# Tuning a minibinder against an ABM domain protein

The target is an ABM domain-containing protein from Alphaproteobacteria. Its binding site combines hydrophobic side chains from helices and strands with charged helix residues and a loop rich in proline and acidic residues.

Target sequence: MIIRVFRATVRDDKIKEFKDFLTNTAVPHVRRQPGLVSVTAGLPRPDSPSTFCVVMVWESIEALQAFAGEDWEQAHVLPEEDPMVLSRQIDHYDMIGLLS

The starting binder, 74 residues long: SEEEEKERGRREAYALYVFVRGSFKRFIRWYAKKKGVTVKDPKPDNPNNPPEIKELLGNGKLFLEAFREFIDAQ

Predicted complex (target, then binder):
């Protein structure tokens, strides 16, 4: 299994709208994808201000590639004129397993 | 207003592109095929996007309705 972590720092005046995007568009889309094991979305906290997090677990690289595209590892390019997002980071990890 | 919808459409398109570029590209190509047009490089800010794609990316209501249809068609 593979973990995909999406993080985005959002303009202070776009926090509510980006939260609505995650809630109404992004997360519902991810939840329908074949091979998704889990998705957890996080709102900003004082220690990570204006920053959102979406943690996804995928059954395989093939499932993740079907969702993200053949360039799935190339996630660090941000459009210069993005109206909401100041910065973005996407990282991947091989899953150790459930360690609870 | 029409200007508010245009700006909302732009923000939704950029947000989807930033969140998952592959899903954005598949959505735009799907919509283009439905409209009978060709898209070379599906990006939110591509000045060479066909008029049908520029309309989609500049209308928040149209964007969200079309994206819902795309998800349901998968």
């Amino acid at each position: 299994m593979i973990i995909r972590v999406f993080r985005a720092t959002v303009r202070d005046d776009k926090i509510k709208e980006f939260k609505d995007f995650l809630t109404n568009t992004a997360v519902p889309h991810v939840r329908r994808q074949p091979g998704l094991v889990s998705v957890t979305a996080g709102l900003p906290r004082p220690d990570s201000p204006s920053t959102f997090c979406v943690v996804m677990v995928w059954e395989s690289i093939e499932a993740l590639q079907a969702f993200a595209g053949e360039d799935w590892e190339q996630a660090h390019v941000l459009p210069e004129e993005d109206p909401m997002v100041l910065s973005r980071q996407i990282d991947h990890y091989d899953m150790i397993g459930l360690l609870s | 207003s029409e200007e508010e919808e245009k700006e909302r459409g732009r923000r939704e398109a950029y947000a989807l592109y930033v969140f998952v570029r592959g899903s954005f590209k598949r959505f735009i190509r799907w919509y283009a095929k439905k409209k009978g047009v060709t898209v070379k490089d599906p990006k939110p800010d591509n000045p060479n996007n066909p008029p049908e794609i520029k309309e989609l990316l500049g209308n928040g209501k149209l964007f969200l309705e079309a994206f819902r249809e795309f998800i349901d068609a998968q």

All structures here are computed rather than measured, so read every effect on binding as a prediction. Each step edits the template, meaning the best design so far.

## The hydrophobic center and its flanks

Step 1. With F19V, the binder is predicted to hold the target less firmly. In binder helix 1, F19 rests against target F6, F21, A26, V30 and V54. Valine keeps the first two and meets target F18 and L22, but loses the rest, suggesting it is too small for this pocket. The template keeps F19.

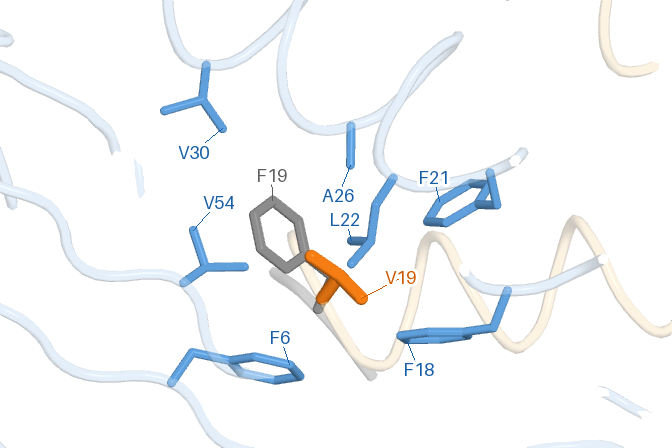
F19V, with the old side chain gray, the new one orange, and target residues including F6, F21, V30 and V54 blue. In every panel, a dashed line is a polar contact in that particular model; some don't hold up in repeat predictions, and the text doesn't count them.

Step 2. In this model, R8H/F67I appears to leave the binder far worse at binding. Binder R8 only grazes target E17, whereas binder F67, in helix 4, lies against target T25 and H29. Losing that ring is a plausible cause, but the edits are not separated and the variant cannot be placed reliably. Both are dropped.

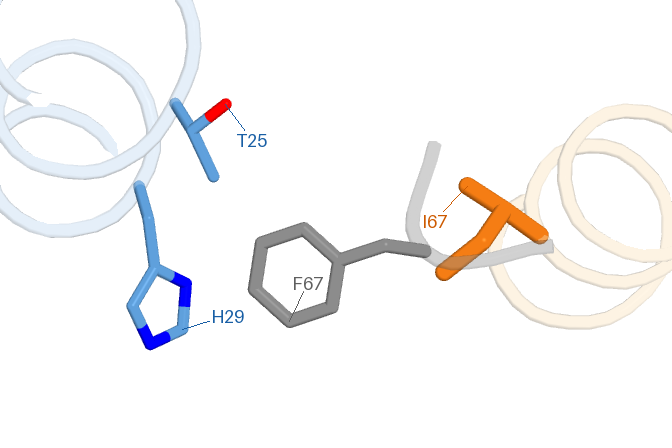
Binder F67I, laid onto the template's pose, beside target T25 and H29.

Step 3. Predicted binding under R11N is severely impaired. Binder R11, in helix 1, forms a salt bridge with target E17 and lies along K14, P83 and M84. The variant has no dependable pose, but short, neutral asparagine probably supplies neither the reach nor the charge. R11 stays.

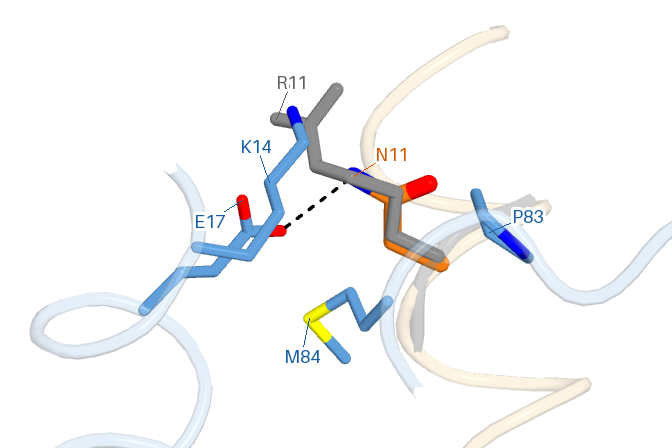
R11N near target K14, E17, P83 and M84.

Step 4. E12D/Q74A greatly weakens predicted affinity. Binder E12, in helix 1, sits near the like-charged target E17, and the binder's terminal Q74 hydrogen-bonds to target Q33. Aspartate keeps the negative charge, while alanine has no polar side chain. With the pose uncertain, neither edit can be singled out, and neither is kept.

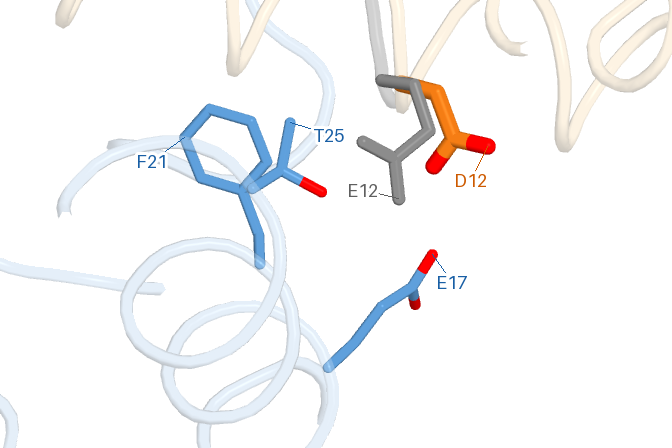
E12D near target E17, F21 and T25.

Step 5. With R10K/R11E, the modelled binder holds the target far less firmly. In the template, helix 1 residue R10 hydrogen-bonds to the backbone of target E81. No reliable pose emerges, though reversing the charge at binder position 11 could turn attraction to target E17 into repulsion. The template stands.

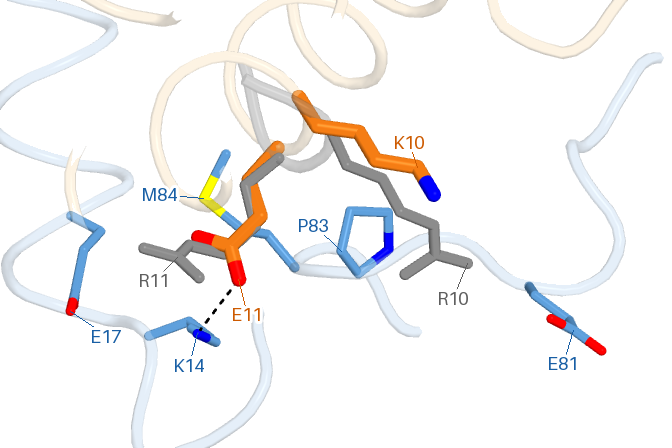
R10K/R11E among target K14, E17, E81, P83 and M84.

Step 6. In this model, F19D/R21Y appears to make a much poorer binder. It puts a charge where binder F19 fills the hydrophobic pocket and removes the salt bridge from R21, in binder helix 2, to target D71. Burying aspartate is usually costly, but there is no trustworthy pose to confirm that explanation. The pair is discarded.

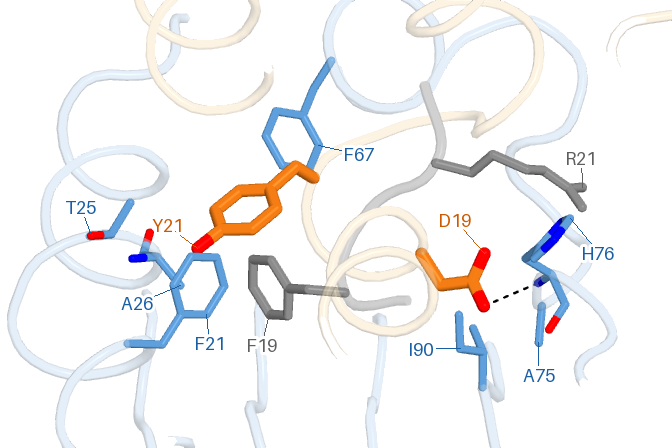
F19D/R21Y with target residues including F21, A26, F67 and H76.

## Helices 4 and 2 against the target's helices

Step 7. Computed binding under E12Q/F67Y is impaired. Glutamine removes the like charge near target E17. Tyrosine still touches target T25 but trades packing against H29 for a hydrogen bond, and binder R10 loses its bond to target E81. Either edit could be responsible, and the template takes neither.

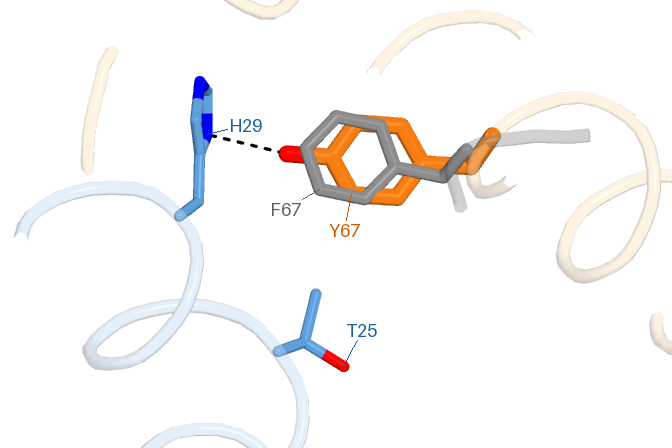
Binder F67Y beside target T25 and H29.

Step 8. I71L sharply weakens predicted affinity. Binder I71, in helix 4, nestles against target H29 and R32, while the leucine variant cannot be positioned with confidence. The two side chains differ only in branching, so shape may matter here more than hydrophobicity. The edit is dropped.

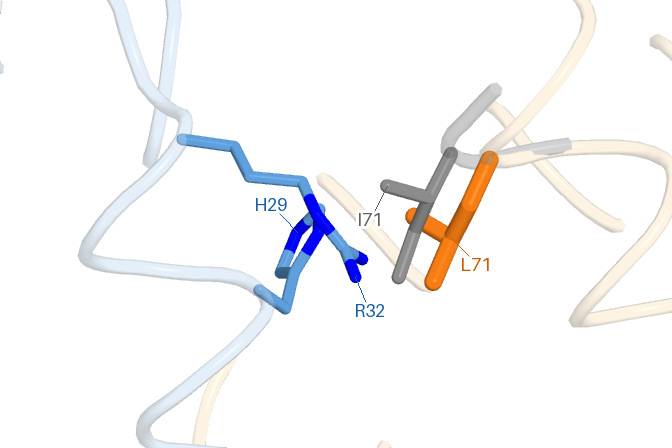
I71L beside target H29 and R32.

Step 9. With K25R/R26A, the binder is expected to hold the target far less firmly. In binder helix 2, K25 has no lasting target contact, but R26 hydrogen-bonds to the backbone of target A66 and F67 and leans on the latter. Alanine cannot make those bonds, a likely cost, although the variant's pose is unresolved. The template is unchanged.

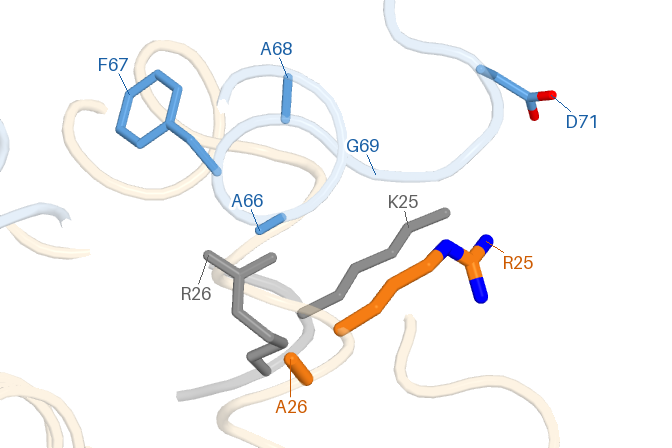
K25R/R26A near target A66, F67, A68, G69 and D71.

Step 10. In this model, R26S/K33R appears to leave the binder worse at binding. Serine gives up arginine's bonds and merely brushes target G69 and E70, while binder position 33, also in helix 2, makes no steady contact either way. The pose shifts, and binder R10 lets go of target E81. Neither edit is kept.

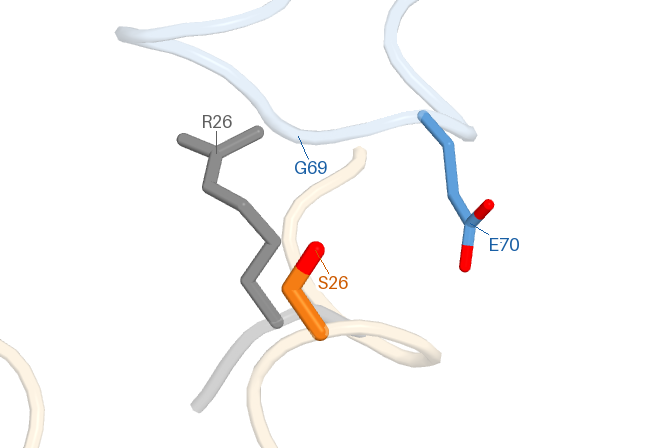
R26S near target G69 and E70, with the old binder laid onto the new pose.

Step 11. Predicted binding under R26A alone is impaired. Alanine has no stable contact with the target, and the pose again shifts, suggesting that arginine holds the binder in register. The loss is smaller than in step 9, so K25R seems to add a cost there that the contacts do not explain. R26 stays.

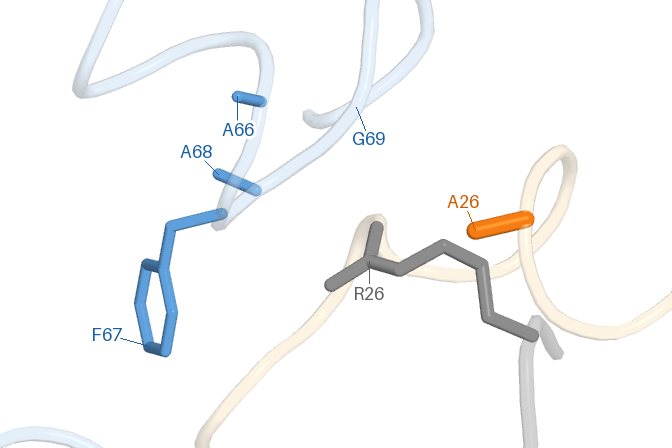
R26A near target A66, F67, A68 and G69.

## Around the target's histidines and the face of helix 1

Step 12. R21S/I71E improves predicted affinity. Serine exchanges the salt bridge with target D71 for a hydrogen bond and close contact with target H76. Glutamate stays against target H29, hydrogen-bonds to it, and engages target R32 through a salt bridge and a backbone hydrogen bond. These polar pairings apparently outweigh contacts lost with target F21 and A68, though neither edit can be credited alone. This variant becomes the template.

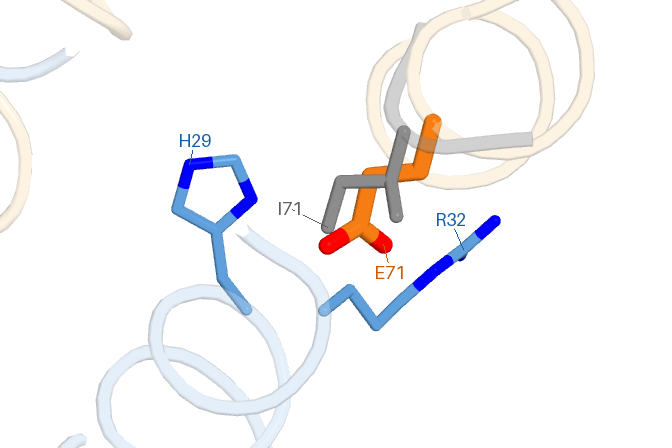
I71E beside target H29 and R32.

Step 13. With E12M, the binder is predicted to hold the target far more firmly. Both old and new side chains only skim target F21. Elsewhere, binder F19 regains contact with that ring, and binder E71 loses its salt bridge to target R32. The contacts hardly explain so large a gain, although a nonpolar residue may suit the surroundings of target F21 and E17 better than an acid. M12 joins the template.

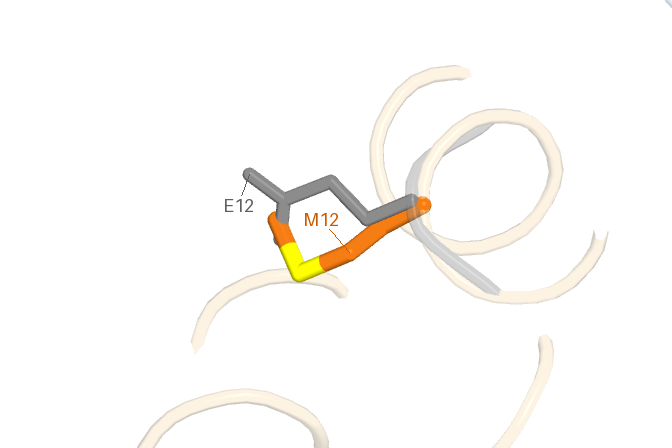
E12M, with no target residue close enough to be drawn.

Step 14. In this model, R10S/V20L appears to make a poorer binder. Serine loses arginine's bond to target E81 and its contact with P83. Leucine, in the loop after binder helix 1, extends beyond target F67 to A26, H29 and V30, while binder F19 loses touch with V30. Either the lost arginine or crowding could explain the result, and both edits are dropped.

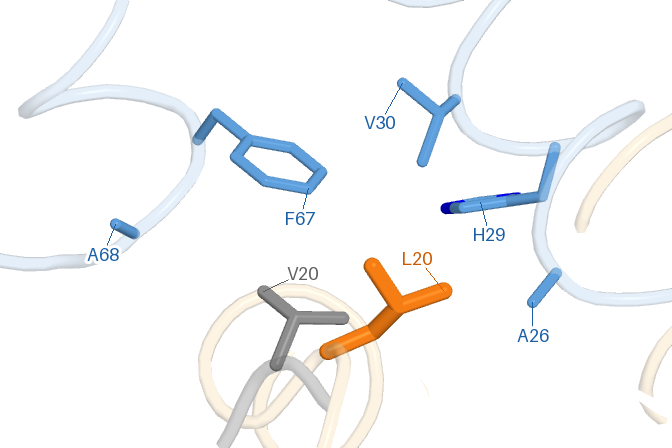
V20L among target A26, H29, V30, F67 and A68.

Step 15. Computed binding under R11D/F67Q is severely impaired. Aspartate pairs with target K14 but brings a like charge near target E17. Glutamine barely reaches target T25 and loses the ring's contact with H29. Both changes plausibly contribute, and the new salt bridge does not rescue them. The template stands.

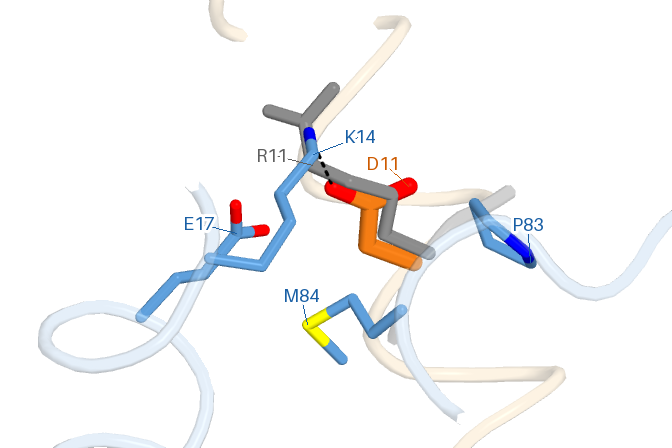
R11D near target K14, E17, P83 and M84.

## The surface around target F67 and R32

Step 16. V20A/D72E improves predicted affinity. Alanine keeps valine's contact with target F67, while glutamate, in binder helix 4, gives up aspartate's salt bridge and only grazes target R32. A smaller loop residue may fit more easily, but the contacts do not explain the gain or assign it to either edit. Both enter the template.

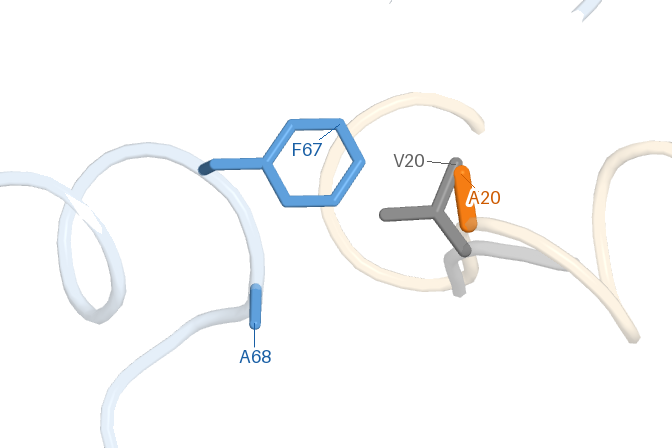
V20A beside target F67 and A68.

Step 17. With R26W/E71L, the modelled binder holds the target far less firmly. Tryptophan loses arginine's bonds to the target backbone and scarcely meets target A66. Leucine still touches target H29 but cannot hydrogen-bond to it. New bonds from binder S23 to the backbone of target F67 apparently fail to compensate, and the pair is discarded.

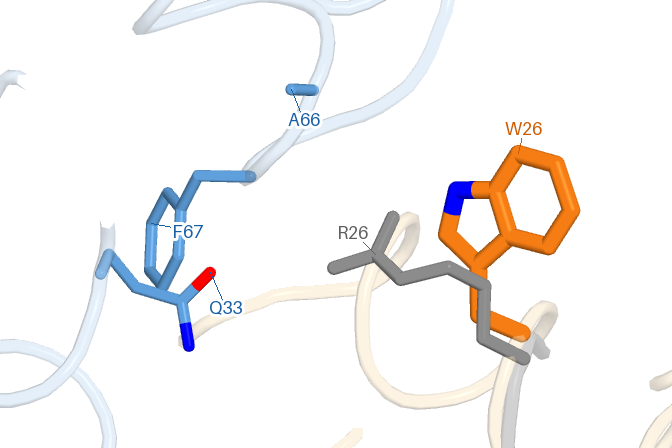
R26W near target Q33, A66 and F67.

## The whole interface

The best design carries E12M/V20A/R21S/I71E/D72E. It is predicted to bind far better than the start, with a confidently modelled interface.

Its sequence: SEEEEKERGRRMAYALYVFASGSFKRFIRWYAKKKGVTVKDPKPDNPNNPPEIKELLGNGKLFLEAFREFEEAQ

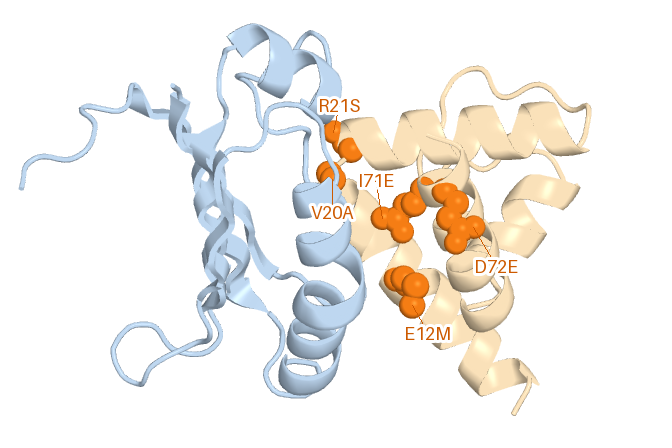
The final complex, with the target pale blue, the binder pale orange, and side chains that differ from the start as orange spheres.

The predictions favor a hydrophobic center on binder helix 1, with F19 filling the pocket beside the unedited Y14 and V18. Around it, they favor arginine at binder position 11 to pair with target E17, arginine at 26 to reach the target backbone, and methionine over glutamate at 12.

Paired edits give less certain support to binder R10 and F67, a small residue at 20, and hydrogen-bonding S21 and E71 facing target H76 and H29. The changes to avoid, by these predictions, are shrinking or charging binder position 19, placing short or acidic residues at 11, replacing R26, and putting leucine at 71.